Side-chain replacements in a nanobody against a Salinarimonas response regulator domain

The starting design was a 123-residue nanobody set against a response regulatory domain-containing protein from Salinarimonas. Its three CDR loops and part of its framework lay across a mostly helical surface, where a hydrophobic patch is bordered by acidic side chains. The structures and effects described here were computed, so they are plausible predictions that no experiment has checked.

Target sequence: MNTVLLVDADVIVRNQLAEFLRECGLRVVEASSAEEARTFLAEAALGIDVVLVDARLPGTETAFALRGFVASAHPEATVILAGSLDKAVDHAADLCEDGPDMPKPYDPKSVLDRIKRLRAERDRES

Starting nanobody sequence: QVKLEESGGGSVQAGGSLRLSCAASGHGFRPIMWGWFRQVPGKEREGVARISVESGSTWYADSVRDRFTISQDNAKNTVYLQMNSLKLEDTAIYYCTLWALIYGPRPYLERVWGQGTQVTVSS

Backbone model:
Amino acid sequence: MNTVLLVDADVIVRNQLAEFLRECGLRVVEASSAEEARTFLAEAALGIDVVLVDARLPGTETAFALRGFVASAHPEATVILAGSLDKAVDHAADLCEDGPDMPKPYDPKSVLDRIKRLRAERDRES
Amino acid sequence: QVKLEESGGGSVQAGGSLRLSCAASGHGFRPIMWGWFRQVPGKEREGVARISVESGSTWYADSVRDRFTISQDNAKNTVYLQMNSLKLEDTAIYYCTLWALIYGPRPYLERVWGQGTQVTVSS
């Protein structure tokens, strides 16, 4: 079971994306800020594999700073930045297609390779 | 406003087949994922099948795998459910659903449901 940490300050958008991902069988943890995201990442029992974060995240800590933190402190998790709702939805759809089929424990190379294949097939960018 | 219209439901003998259709109408939307759900009275609604609009990737509930086929016609904004080898336990109200990205001054993701169509399988 793959767990997605979904980071977006817009409650309505975040709720709809979370509902979409949960329907696909993914476990979703929701955060409204980078600070909340760091708190959830520190909880190993949550088993966060992927961080899908709004690149325009407001607050004192940016989405880019969060990505840097995850890369250093939680290398087992893959960070995906989405600069628009279209991109966030495209990424969510890609994760949905890989949902219950993703290896456990999480393998970042396997996830990235699968996402890259799906994007190449669609001729689209993240 | 995206609206879904289902058709193709009805009564059939066990072992028979039915094809459900669901068409989306409206403006300024991007379909993301089609789904079919079903509900037996007194039970919770359950997912039956889904298809990603862009990739065509499919998922099926174990109870219908190899008997049902979901497909889409993107030019018509339509999804289909071909139901073969129908069993008594397939009797339910079938709902189509669409996750759609709605464009406007503030784009949003919306889940739309059809009104449902009855499928009755008899011996």

Residues are numbered sequentially along each chain, not by an antibody scheme. The binder's I32, M33, W99, L101 and L109 covered the patch, which includes the target's L17, F20, L85, V89 and C96. Around it, the binder's R30 formed salt bridges with the target's D86 and D90, R106 with D10, and R111 with E23. Each step below made one replacement in the running best and was compared with it.

The first step was R106E in CDR3, which reversed the charge of the arginine paired with the target's D10. The variant was predicted to bind far worse and was set aside. E106 found no stable partner, and the binder's S52 also lost its packing against the target's E97. An added negative charge probably suited this acidic surface poorly.

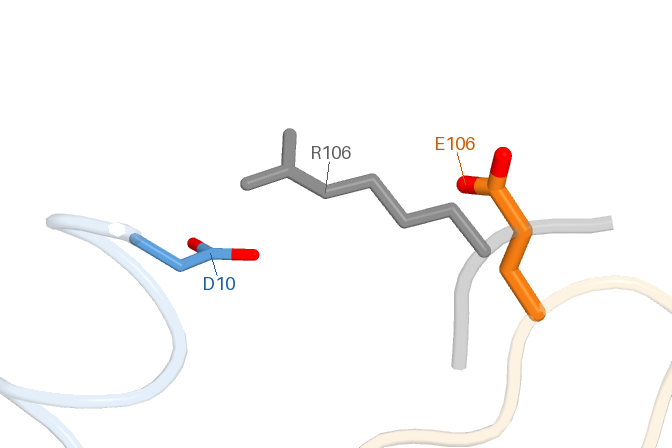
R106E beside the target's D10, with the old side chain in gray, the new one in orange and target residues in blue. Only one of the repeated predictions is pictured each time, with dashes for its possible hydrogen bonds; only those that persist from model to model count as bonds in the text.

L101I, also in CDR3, replaced a leucine that rested against the target's L85 and D86. This was expected to help, and the variant became the running best. I101 kept the contact with D86 but touched V89 in place of L85, while the binder's W59 came to lie against the target's P103. Isoleucine branches closer to the backbone and may have seated the loop differently, although the contacts alone do not settle why it helped.

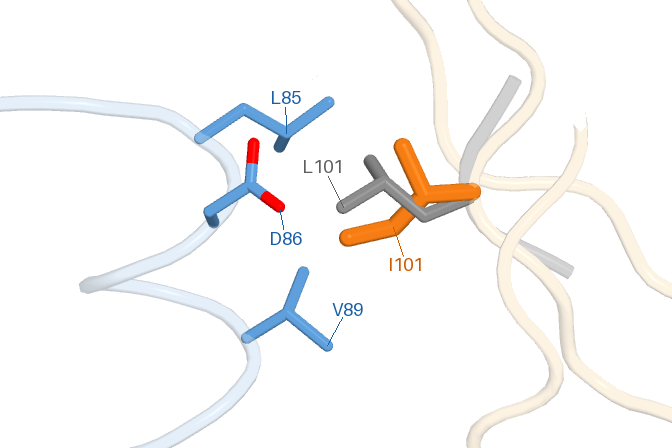
L101I with the target's L85, D86 and V89.

In CDR2, R50Y changed an arginine that only grazed the target's E23, C24 and C96 in the running best. Predicted binding was far worse, so R50 stayed. The nanobody took up a different pose, in which Y50 hydrogen-bonded to the target's E43 and lay against E43, A45 and L46. Despite its light contacts, the arginine may have supported the original pose through its charge near E23, or the stiff ring may not have fitted there.

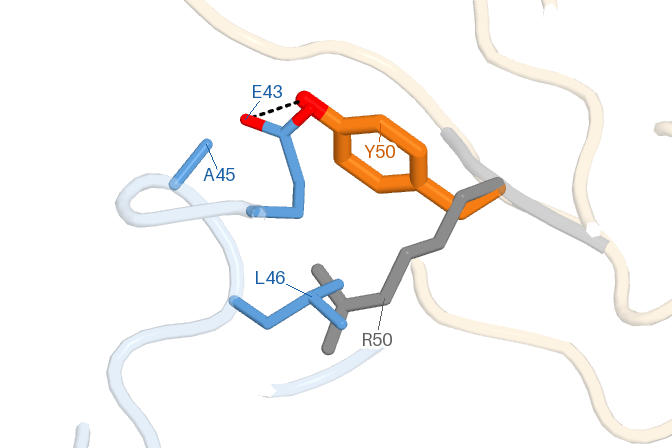
R50Y with the target's E43, A45 and L46, the earlier binder superimposed on the variant's pose.

The next step, S52L, exchanged a CDR2 serine that hydrogen-bonded to the target's E97. The variant was predicted to bind better and took over as the running best, now carrying both I101 and L52. The leucine nestled against the target's C96 and E97. The binder's M33 moved from C96 to C24, and its S55 lost a hydrogen bond to E97. Covering nonpolar surface was probably worth more here than the serine hydrogen bonds, for which water competes at the edge of an interface.

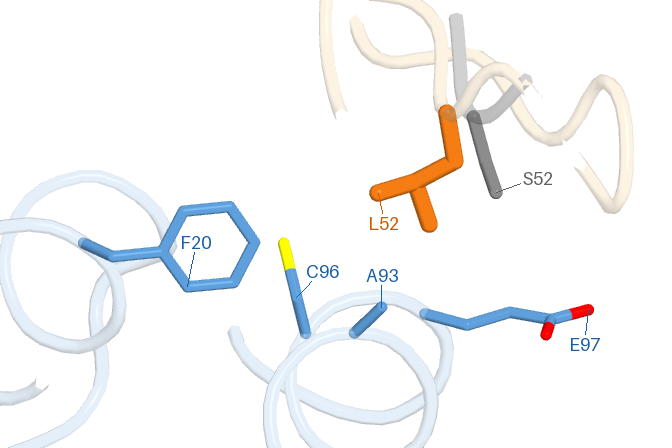
S52L with the target's F20, A93, C96 and E97.

L109R put an arginine in place of the CDR3 leucine that sat against the target's Q16, L17 and V89. It was expected to hurt badly and was not kept. The variant had no reliable pose, so no new contacts could be assigned. The leucine had bridged two helices of the target, and a long, charged side chain was probably a poor match for the largely nonpolar space between them.

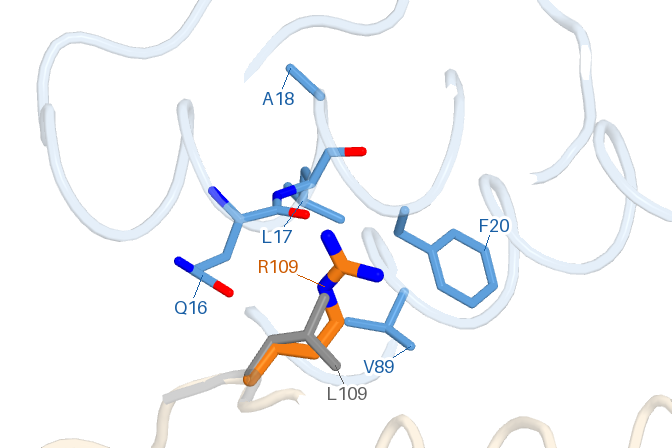
L109R overlaid on the earlier design's pose, with the target's Q16, L17, A18, F20 and V89.

S55A removed the hydroxyl from a CDR2 serine that by now only brushed the target's E97. Predicted binding was about the same, and the running best kept its serine. The alanine touched E97 just as lightly. With its hydrogen bond already gone, the hydroxyl apparently had little left to contribute.

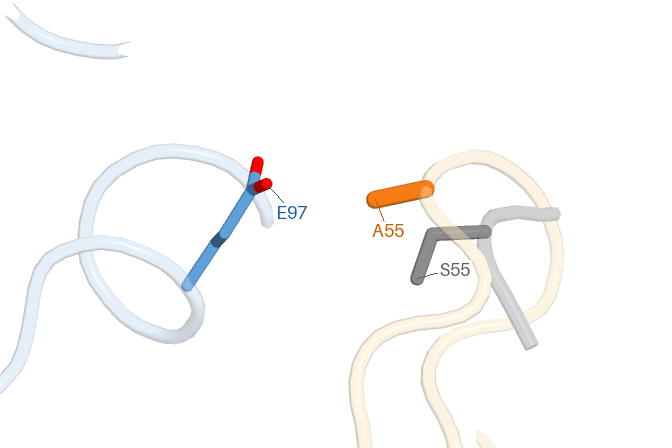
S55A beside the target's E97.

With L109D, the leucine lying against the target's Q16, L17 and V89 became a short, acidic residue. This variant was predicted to bind far worse and was dropped. No pose could be assigned with confidence. Aspartate is close to leucine in shape but costly to strip of water, so the likely problem was again a charge at a nonpolar site, this time of the opposite sign.

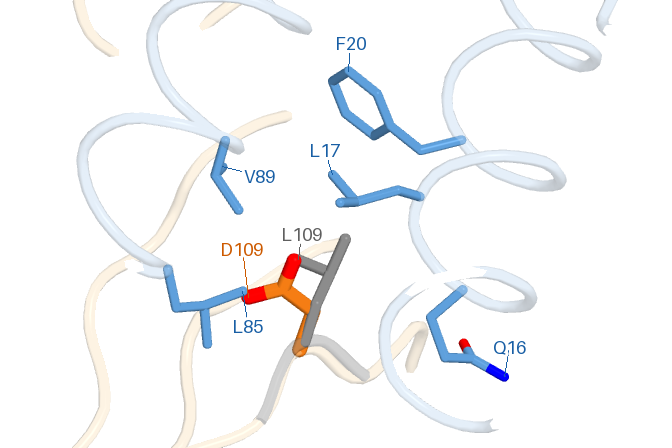
L109D overlaid on the earlier design's pose, with the target's Q16, L17, F20, L85 and V89.

W99H shrank the CDR3 tryptophan, which in the running best spread over the target's Q16, E19 and F20 and hydrogen-bonded to E23. The replacement was expected to hurt, and W99 was retained. Histidine preserved the F20 contact and the bond to E23 but no longer reached Q16 or E19. Elsewhere, the binder's W59 gained a hydrogen bond to the target's D101, the L109 backbone gained one to Q16, and R106 regained its salt bridge with D10. These additions evidently did not make up for the smaller ring.

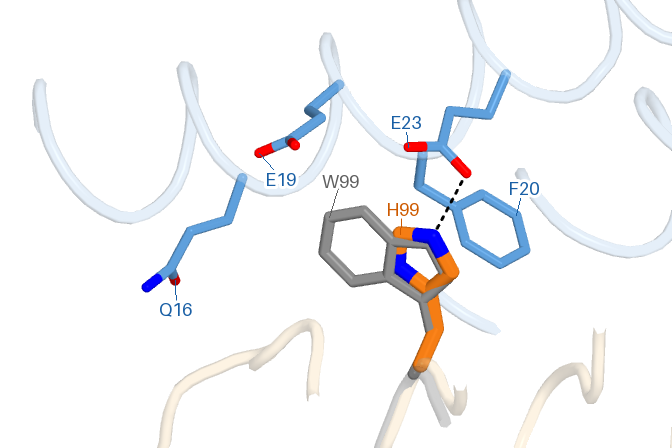
W99H with the target's Q16, E19, F20 and E23.

L109K tried lysine in place of the leucine that contacted the target's Q16, L17 and V89. The nanobody was predicted to bind far worse, and the leucine stayed. Once more there was no dependable pose. Arginine, aspartate and lysine had fared alike despite differing in length and sign, which suggests that this site needs an uncharged, hydrophobic side chain.

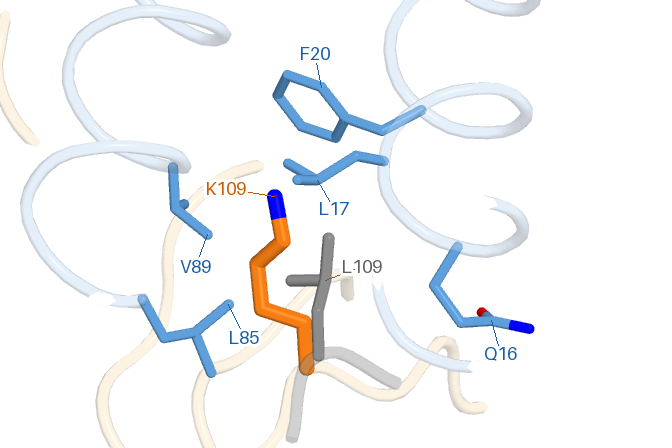
L109K overlaid on the earlier design's pose, with the target's Q16, L17, F20, L85 and V89.

In CDR1, M33R replaced a methionine that leaned on the target's F20 and C24. The variant was predicted to bind worse and was not carried forward. R33 nevertheless formed a salt bridge with the target's E23, hydrogen-bonded to the backbone of F20, and lay against F20 and C96. The cost of burying a charge beside the hydrophobic patch may have outweighed these bonds, especially as the binder's R111 already paired with E23.

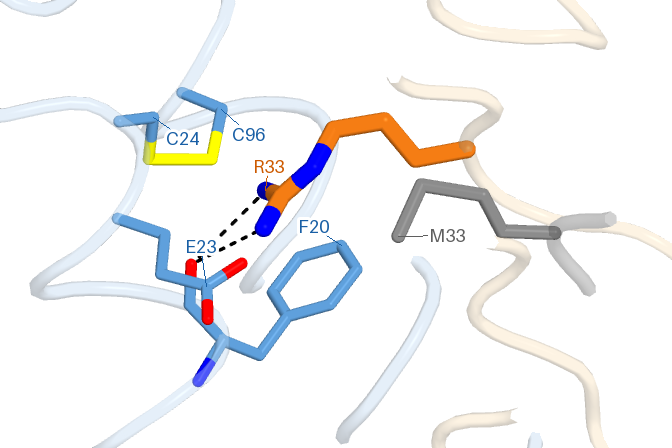
M33R with the target's F20, E23, C24 and C96.

I101R introduced a positive charge where the isoleucine touched the target's D86 and V89. It was expected neither to help nor to hurt, so I101 remained. The arginine gave up V89, lay along L85 and formed a salt bridge with D86. Position 101 seemed to be near enough to the acidic border for a charge pair to stand in for the lost packing.

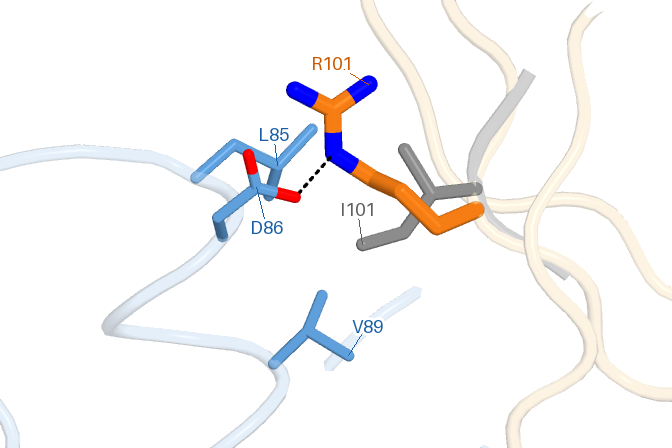
I101R with the target's L85, D86 and V89.

I101F placed an aromatic ring at that position, again removing the isoleucine that met the target's D86 and V89. Predicted binding was essentially unchanged, and the running best stood. F101 rested on L85 and D86, while the binder's R30 and Y103 both lost their interactions with D86. The broader ring may have offset those losses. Since arginine and phenylalanine both matched isoleucine without touching V89, that contact did not appear essential at this position.

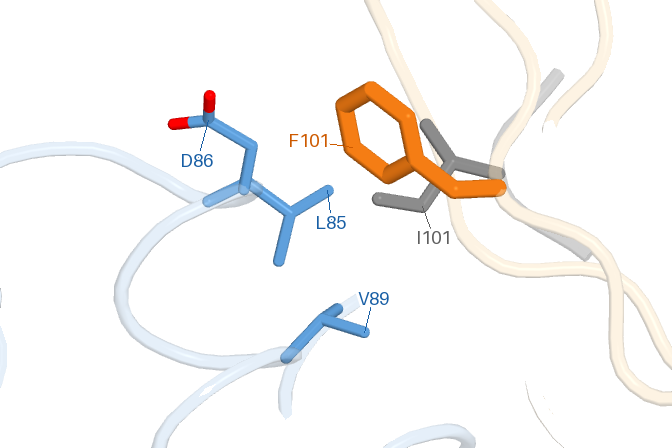
I101F with the target's L85, D86 and V89.

I32K changed the CDR1 isoleucine that contacted the target's F20 and V89. This was expected to hurt, and it was left out. The lysine still touched V89 and formed a salt bridge with D90, but it left F20, which the binder's L109 now contacted. A bridge to an aspartate already paired with the binder's R30 was probably a poor trade for hydrophobic cover over F20.

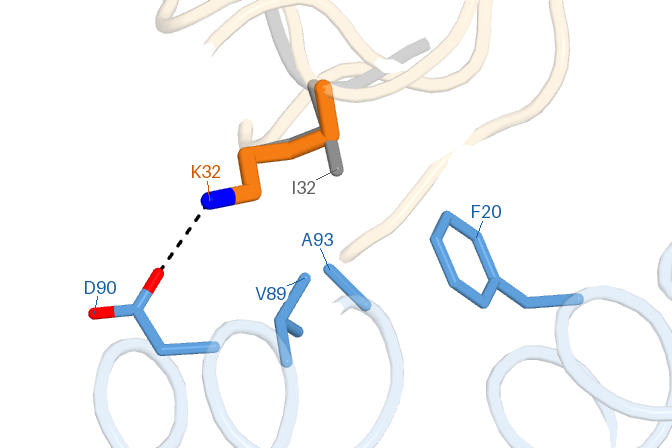
I32K with the target's F20, V89, D90 and A93.

S55H put a larger side chain in place of the serine that skimmed the target's E97. The variant was predicted to bind about as well as the running best, which kept S55. Histidine made fuller contact with E97, to no evident benefit. Together with the alanine result, this suggested a peripheral position where side-chain size mattered little.

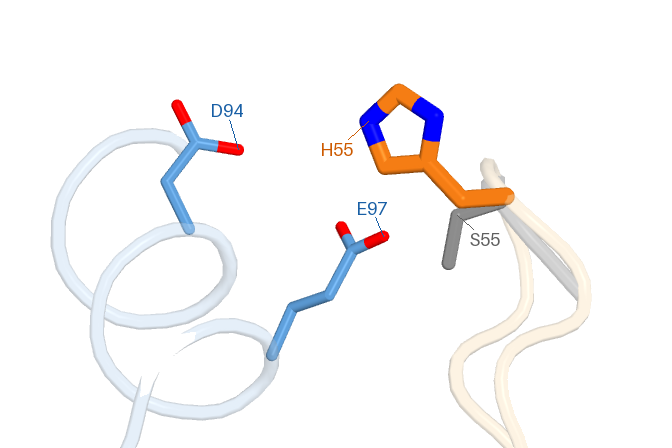
S55H with the target's D94 and E97.

Y103W replaced a CDR3 tyrosine that both lay against the target's D86 and hydrogen-bonded to it. No real change in binding was predicted, and the tyrosine was kept. Tryptophan held the packing against D86 without the hydrogen bond. Either that bond was worth little or the larger ring compensated for it.

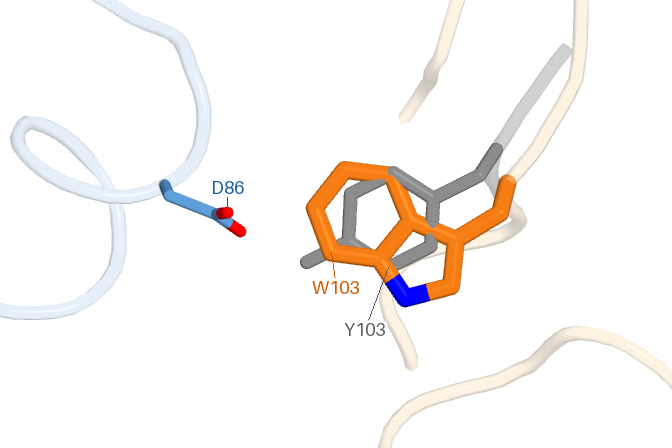
Y103W beside the target's D86.

W99I substituted an aliphatic side chain for the tryptophan that covered the target's Q16, E19 and F20 and bonded to E23. It was expected to hurt greatly and was discarded. The pose shifted, and I99 touched only F20. The binder's M33 lost contact with the target's C24, although the L109 backbone gained a hydrogen bond to Q16. Histidine, which kept a ring and the E23 bond, had cost less, so tryptophan probably contributed through both its broad face and its hydrogen-bonding NH.

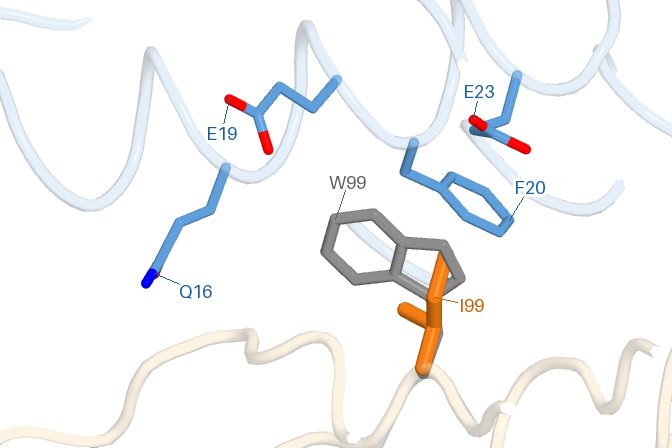
W99I with the target's Q16, E19, F20 and E23.

The best design overall carried L101I and S52L. It was predicted to bind far better than the starting design, and its interface was modelled with confidence.

Final nanobody sequence: QVKLEESGGGSVQAGGSLRLSCAASGHGFRPIMWGWFRQVPGKEREGVARILVESGSTWYADSVRDRFTISQDNAKNTVYLQMNSLKLEDTAIYYCTLWAIIYGPRPYLERVWGQGTQVTVSS

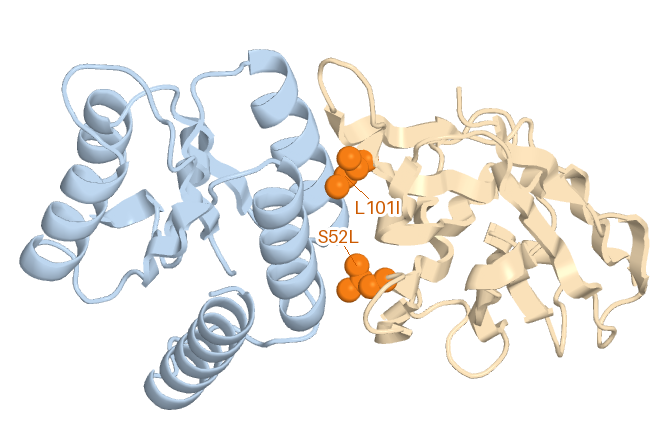
The whole final complex, with the target in pale blue, the binder in pale orange and the side chains that differ from the start as orange spheres.

For this target, the predictions favored a hydrophobic center with charges kept to its border. The binder positions that appeared to carry the interface were L109 against the target's Q16, L17 and V89, I32 and M33 around F20, and W99, whose large ring also donated a hydrogen bond to E23. Leucine was preferred to serine at 52, against C96 and E97. At 101, isoleucine improved on leucine, and arginine or phenylalanine later did about as well. Position 55 tolerated alanine or histidine, and 103 accepted either tyrosine or tryptophan.

At the border, the binder's R30 and R111 paired with the target's acids throughout the start and final models, though neither was varied. The predictions favored keeping R50 over tyrosine and R106 over glutamate, even though neither arginine was a firm contact in the final design. They argued against a smaller residue at 99, either charge at 109, and a positive charge at 32 or 33, even when it gained a salt bridge.